Nanobody design against a bacterial YlxP-like protein

The target is a YlxP-like protein from bacteria, and the binder is a nanobody.

Target sequence: MKNNTCIIGSLVFEIEIPDAFSLKEKRRVLNSLKTKIKNKFNVSISEIGEKDIWNRSVLAVVTVSDSRNFVDEILQKVVNFFENFAYINILSIREEIL

Starting nanobody: QVQLQESGGGLVQAGSSLRLACAATGSVSRIDSMGWYRQAPGKQRGMVAIISSDGSTDYADSVKGRFTISRDNAKNTVYLQMNSLKPEDTATYYCHAKIEYYEDGILIRLYYWGQGTQVTVSS

Predicted structure:
Amino acid sequence: MKNNTCIIGSLVFEIEIPDAFSLKEKRRVLNSLKTKIKNKFNVSISEIGEKDIWNRSVLAVVTVSDSRNFVDEILQKVVNFFENFAYINILSIREEIL
Amino acid sequence: QVQLQESGGGLVQAGSSLRLACAATGSVSRIDSMGWYRQAPGKQRGMVAIISSDGSTDYADSVKGRFTISRDNAKNTVYLQMNSLKPEDTATYYCHAKIEYYEDGILIRLYYWGQGTQVTVSS
Repeated sequence: MKNNTCIIGSLVFEIEIPDAFSLKEKRRVLNSLKTKIKNKFNVSISEIGEKDIWNRSVLAVVTVSDSRNFVDEILQKVVNFFENFAYINILSIREEIL
Repeated sequence: QVQLQESGGGLVQAGSSLRLACAATGSVSRIDSMGWYRQAPGKQRGMVAIISSDGSTDYADSVKGRFTISRDNAKNTVYLQMNSLKPEDTATYYCHAKIEYYEDGILIRLYYWGQGTQVTVSS
């Protein structure tokens, strides 16, 4: 059986939404972010924590490829996008490539 | 933990200078870089200037030659000297600090932000 290369890249963002004062306001910000990420990058994105806290969120982003260089590039571009996205402050990022 | 306090913002006329300061407290020896981002209403937040712990600097193209970032290690304070200010420099300026390290093969980035100081440049 051939050994197929499968490189998985993941990011887990802990973020703050300082100007959100309701879950509705938080979801508007997160939906905008998720939509822009999905339109610009070939990744999966989901809120995985702090769902009931209106000024915080934990978001996971995952991509897969047969190329480590491609995964590295996509993860870096996603991090840059988050760093420049209005209305959020990044608190931490955990980055892993498997 | 790192706490950041900005100062030095204000209202000035085009062509003027301002100097922003950002004092860091807490785990300051672990900081890998500090600097400034800015955000005008309705615009994306953007990097302005970053100074790394080794002293290297990076600037946005729009401020090169006009702005200078520096660090006073004794006070754990970074400064942004802003010369030849233009109306398009009007924004809230945020101090930023980053700690970056590996834990069990995982790259961890910790970000710290100040509350922001307003800079308004009138024509």

The site is a target strand running from Asn89 to Glu96, together with a helix bearing Gln76, Val79 and Glu83. The nanobody's CDR3 loop lies along the strand, with its Leu107, Arg109 and Tyr111 forming backbone hydrogen bonds to the target's Glu95, Ile93 and Leu91, respectively. Numbering is sequential along each chain and follows no antibody scheme. Every structure and effect described here is computed, and none is measured. All changes are to the nanobody, whose starting design is the first running best.

1. With methionine in place of Leu107 and valine in place of Tyr111, predicted affinity holds roughly steady, and the running best stands. Tyr111 hydrogen-bonds to the target's Glu83 and nestles against Ile90, Leu91 and Ile93. Valine has neither the hydroxyl nor the reach, and the nanobody takes a different pose. Its backbone bonds slide along the target strand, Val111 pairing with Ile93 and Met107 with Ile97, which may make up for the losses.

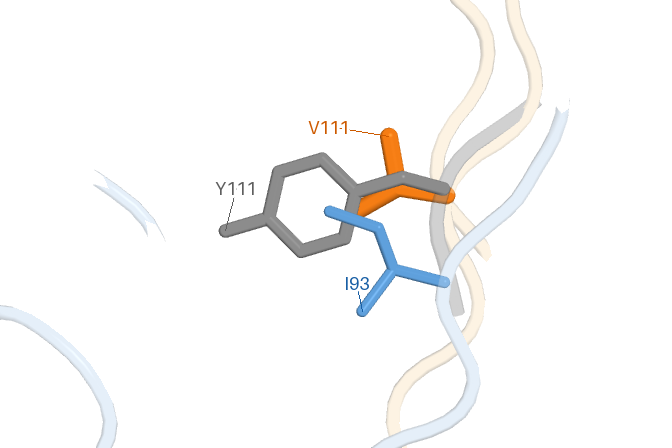
Valine (orange) in place of Tyr111 (gray) near target Ile93 (blue), with the old binder overlaid on the new pose. Only one of the repeated predictions is pictured each time, with dashes for its possible hydrogen bonds; the text counts only contacts that most of the models share.

2. With threonine in place of Ile106, lysine in place of Arg109 and serine in place of Leu110, predicted binding falls. Lys109 keeps the backbone bond to the target's Ile93 but lacks arginine's salt bridge to Glu95, a plausible cause. Ser110, like leucine, only grazes the target. New bonds from Thr106 to target Glu96 and from nanobody Glu103 to target Arg94 apparently do not compensate.

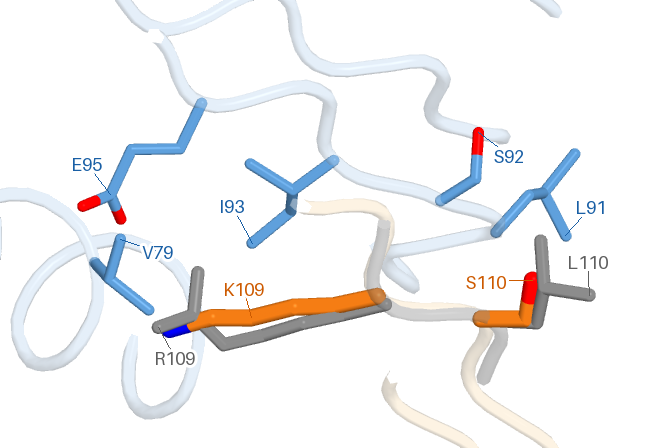
Lysine in place of Arg109 and serine in place of Leu110, with target Val79, Leu91, Ser92, Ile93 and Glu95.

3. The variant with leucine in place of Ile108 is predicted to be neither stronger nor weaker, and is not kept. These similarly sized, nonpolar CDR3 side chains both rest against the target's Arg94. The nanobody's Arg109 also picks up contact with target Val79, to no evident benefit.

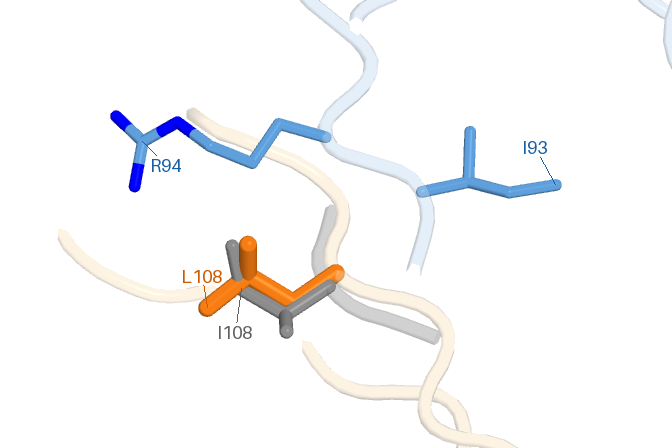
Leucine in place of Ile108, with target Ile93 and Arg94.

4. Our model suggests that leucine in place of Ile99 and phenylalanine in place of Leu107 enhance recognition of the target, and this variant becomes the running best. Position 99 in CDR3 makes no lasting target contact either way. Phe107 keeps the backbone bond to the target's Glu95 and offers that residue a broader nonpolar face. Nearby, Arg109 gains contact with target Val79 and Leu110 with Ser92, while Ile108 loses contact with Arg94. The credit cannot be divided between the two changes.

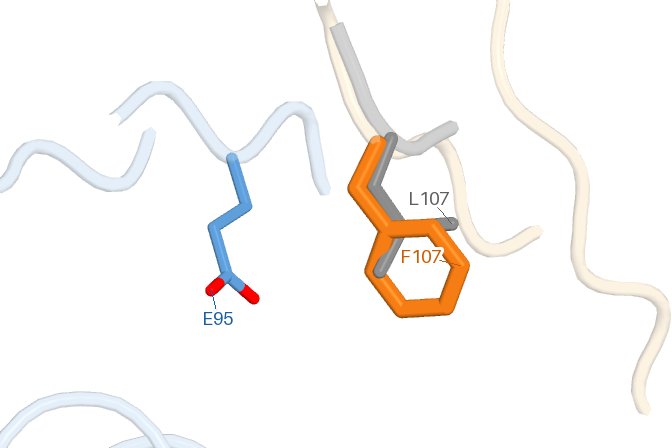
Phenylalanine in place of Leu107, with target Glu95.

5. Serine in place of Asp32 improves predicted binding and is carried forward. Neither side chain at this CDR1 position holds a contact with the target, so the contacts do not explain the gain. Removing a negative charge might suit a site rich in glutamate, but that is conjecture.

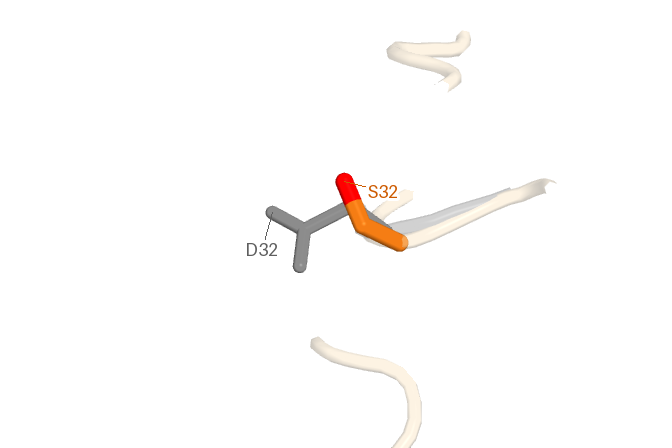
Serine in place of Asp32, with no target residue near enough to draw.

6. Isoleucine in place of Met34, valine in place of Ile106 and serine in place of Phe107 likely make the nanobody a looser binder than the running best, by the model's estimate. Position 34 in CDR1 stays off the interface, and Val106 still lies against the target's Arg94 and Glu96. Ser107 retains the backbone bond to Glu95 but no longer presses against it. That lost packing is a reasonable suspect, though the change is not tested alone.

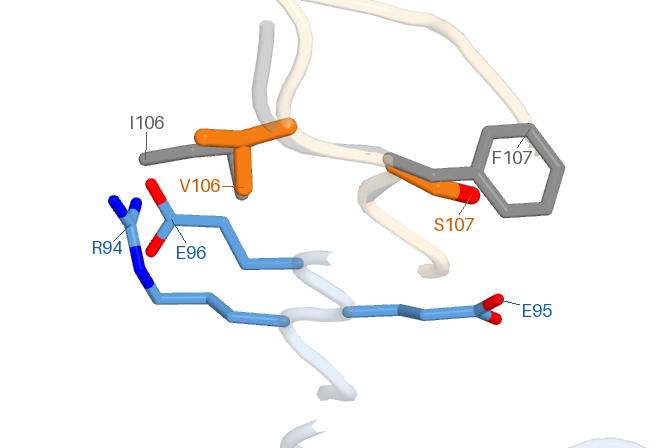
Valine in place of Ile106 and serine in place of Phe107, with target Arg94, Glu95 and Glu96.

7. With leucine in place of Ile108 and histidine in place of Tyr111, predicted affinity goes down sharply. The pose shifts: His111 pairs with the target's Ile93 instead of Leu91 and gives up Glu83 and Ile90, while Leu108 moves to Glu96. Since Leu108 alone is neutral in variant 3, histidine is the likelier cause, perhaps because its shorter ring cannot span strand and helix.

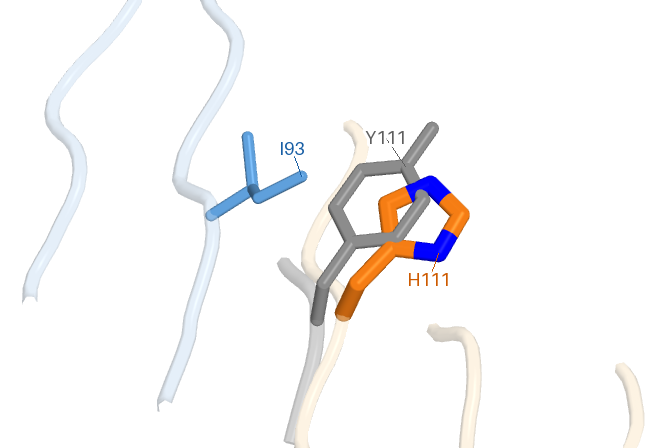
Histidine in place of Tyr111 near target Ile93, with the old binder overlaid on the new pose.

8. With threonine in place of Val28, predicted binding stays about level, and the running best is unchanged. The swap trades a methyl for a hydroxyl at a CDR1 position that does not engage the target before or after.

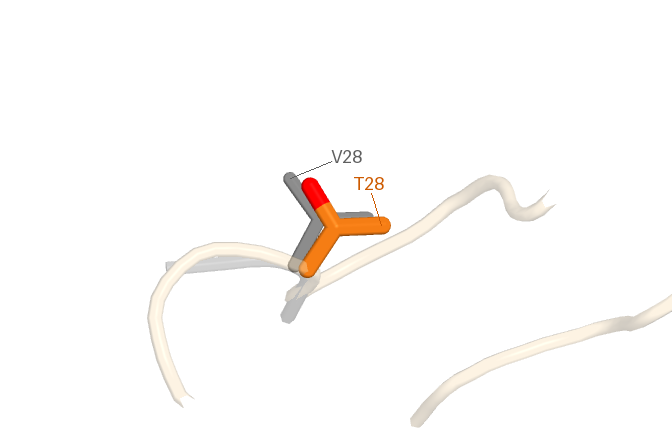
Threonine in place of Val28, with no target residue within drawing range.

9. The variant with tryptophan in place of Arg109 is predicted to be much the weaker binder. Tryptophan keeps the backbone bond to the target's Ile93 and lies against Ile93 and Glu95, but its uncharged ring cannot form the salt bridge. Contact with target Val79 goes too, as does the packing of nanobody Phe107 against Glu95. Bulk appears to be a poor substitute for a long, charged side chain here.

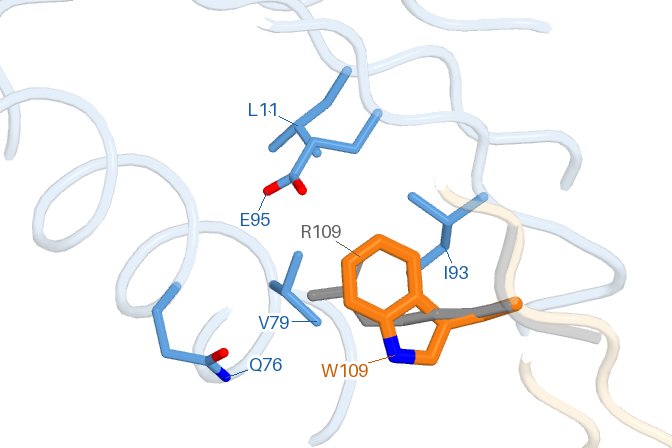
Tryptophan in place of Arg109, with target Leu11, Gln76, Val79, Ile93 and Glu95.

10. Our model suggests that leucine in place of both Ile106 and Tyr111 greatly hinders recognition of the target. It finds no reliable placement for the nanobody, so new contacts cannot be described. The change at 106 is chemically mild, whereas leucine at 111 removes the ring and the hydroxyl that meets target Glu83, making it the more probable cause.

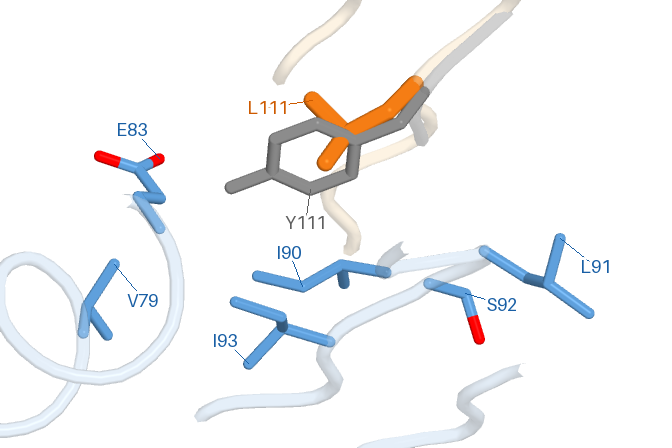
Leucine in place of Tyr111, overlaid on the earlier design's pose, with target Val79, Glu83, Ile90, Leu91, Ser92 and Ile93.

11. Threonine in place of Asp58 has no appreciable effect on predicted binding and is not kept. This CDR2 position has no stable contact with the target in either form. The result also shows that removing a negative charge is not a general recipe for improvement.

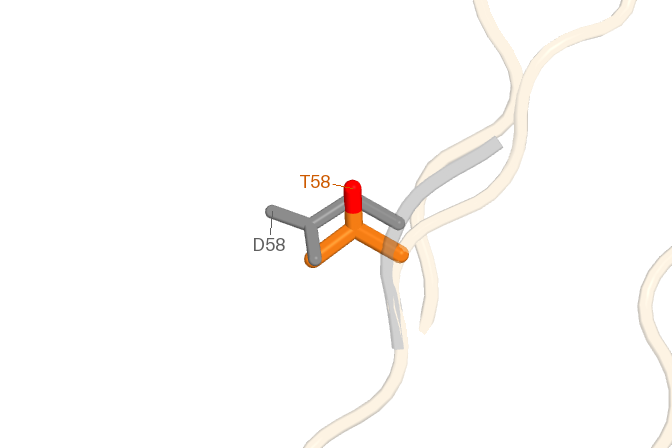
Threonine in place of Asp58, with no target residue close enough to show.

12. Lysine in place of Arg109 likely makes the nanobody a far looser binder, according to the model. Lysine merely brushes the target's Ile93, losing the backbone bond there, the contact with Val79 and the salt bridge to Glu95. Because this change stands alone, it indicates that positive charge is not enough. Arginine's longer reach and flat guanidinium group, which can donate several hydrogen bonds, probably matter.

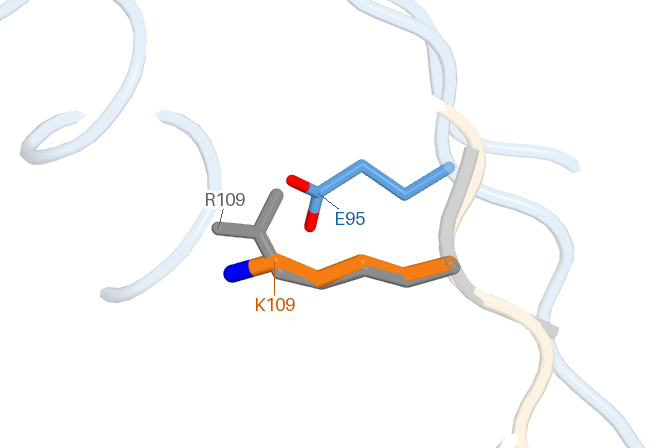
Lysine in place of Arg109 near target Glu95, with the old binder overlaid on the new pose.

13. With serine in place of Leu110 and glutamate in place of Tyr111, predicted affinity goes down steeply. In an altered pose, Ser110 only skims the target's Ile93 and Arg94, where leucine sat against Ser92. Glu111 has just a backbone bond to Ile93. In tyrosine's old position, its negative charge would face target Glu83 and nonpolar side chains, which may explain the move.

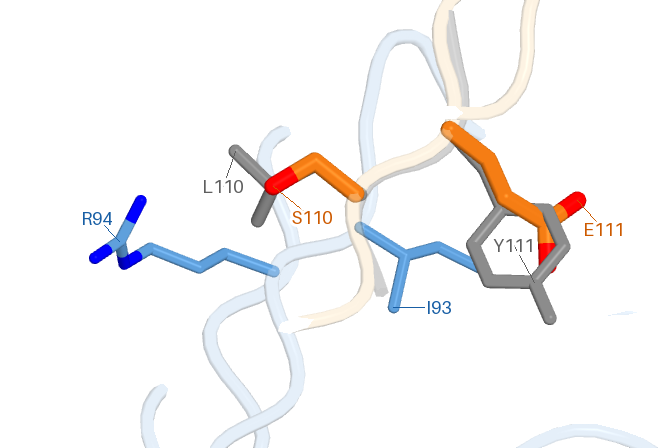
Serine in place of Leu110 and glutamate in place of Tyr111 near target Ile93 and Arg94, with the old binder overlaid on the new pose.

14. With histidine in place of Ile106, leucine in place of Ile108 and asparagine in place of Tyr111, predicted binding falls a long way. The nanobody again slips along the target strand. His106 hydrogen-bonds to Glu96 and touches Leu98, Leu108 meets Glu96, and Asn111 has only a backbone bond to Ile93. Small, polar asparagine reproduces none of tyrosine's packing, though the other changes may contribute.

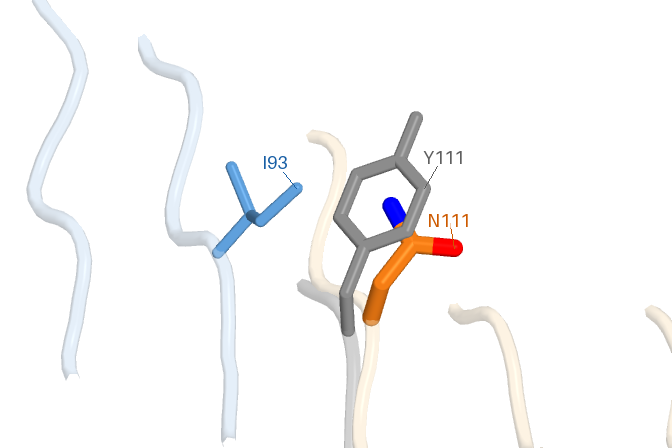
Asparagine in place of Tyr111 near target Ile93, with the old binder overlaid on the new pose.

15. The variant with threonine in place of Val28, proline in place of Asp104 and glutamate in place of Leu110 is predicted to be the stronger binder, and becomes the running best. The contacts do not account for this. Thr28 and Pro104 stay off the interface, Glu110 has only glancing contact with target Leu91 and Ser92, and Tyr111 loses its packing against Leu91. Thr28 is neutral alone, which points toward the other two changes. Proline might stiffen CDR3 in a suitable shape.

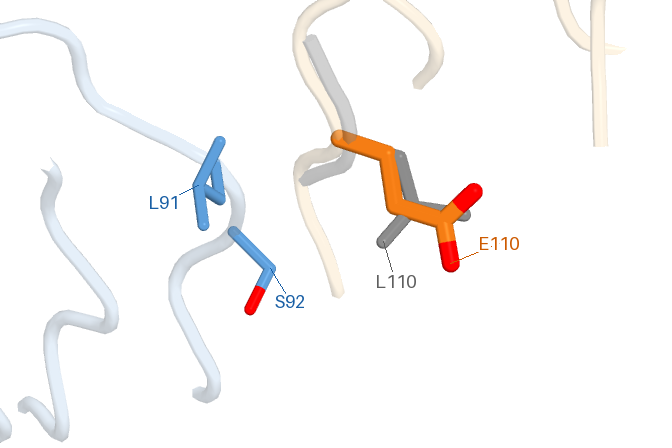
Glutamate in place of Leu110, with target Leu91 and Ser92.

16. Our model suggests that valine in place of Ile106, leucine in place of Phe107 and leucine in place of Glu110 hinder recognition of the target, so the running best stands. Val106 and Leu107 keep the same partners with smaller side chains. Leu110 regains target Ser92, Ile108 meets Arg94, Tyr111 regains Leu91, and framework Arg45 bonds to the backbone of target Ile88. These added contacts bring no net gain. The variant partly undoes two earlier improvements, but no single change can be blamed.

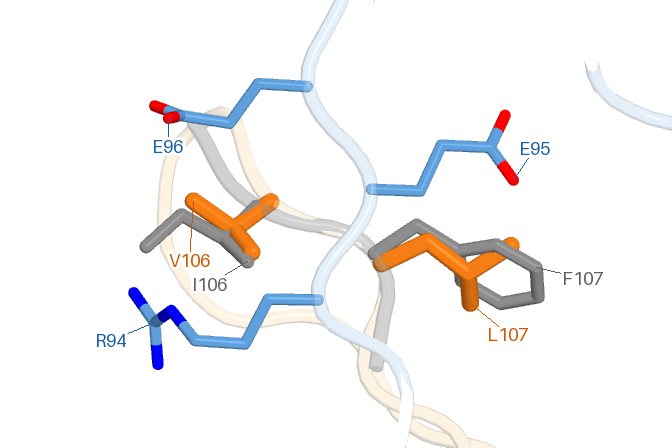
Valine in place of Ile106 and leucine in place of Phe107, with target Arg94, Glu95 and Glu96.

The best design overall is variant 15, which carries Thr28, Ser32, Leu99, Pro104, Phe107 and Glu110. It is predicted to bind far better than the start, and its interface is modelled with confidence.

Final sequence: QVQLQESGGGLVQAGSSLRLACAATGSTSRISSMGWYRQAPGKQRGMVAIISSDGSTDYADSVKGRFTISRDNAKNTVYLQMNSLKPEDTATYYCHAKLEYYEPGIFIREYYWGQGTQVTVSS

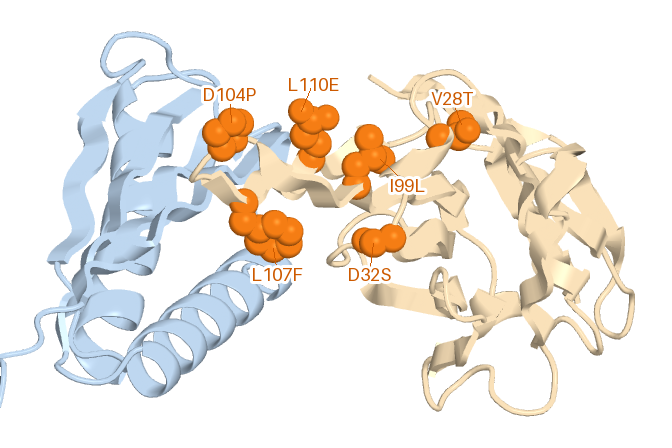
The final complex, with the target pale blue, the nanobody pale orange and side chains that differ from the start as orange spheres.

The predictions favor a CDR3 paired with the target strand through the backbone at nanobody positions 107, 109 and 111. Position 109 wants arginine, which in the final design forms a salt bridge with target Glu95, hydrogen-bonds to Gln76 and lies against Val79 and Ile93. Position 111 wants tyrosine, with its hydroxyl at Glu83 and its ring against Ile90 and Ile93. With less certainty, they favor a large nonpolar side chain at 107 against Glu95, and isoleucine at 106 across Arg94 and Glu96. Around this core, nanobody Lys98 forms a salt bridge with target Glu83, framework Arg45 hydrogen-bonds to Asn89, and Gln44 touches Ala86.

Position 108 accepts isoleucine or leucine, position 110 need not be nonpolar, and serine is preferred to aspartate at 32. The predictions argue against lysine or tryptophan at 109 and against replacing Tyr111. Every variant lacking that tyrosine shifts or loses its pose, and only the one pairing Val111 with Met107 holds its predicted affinity.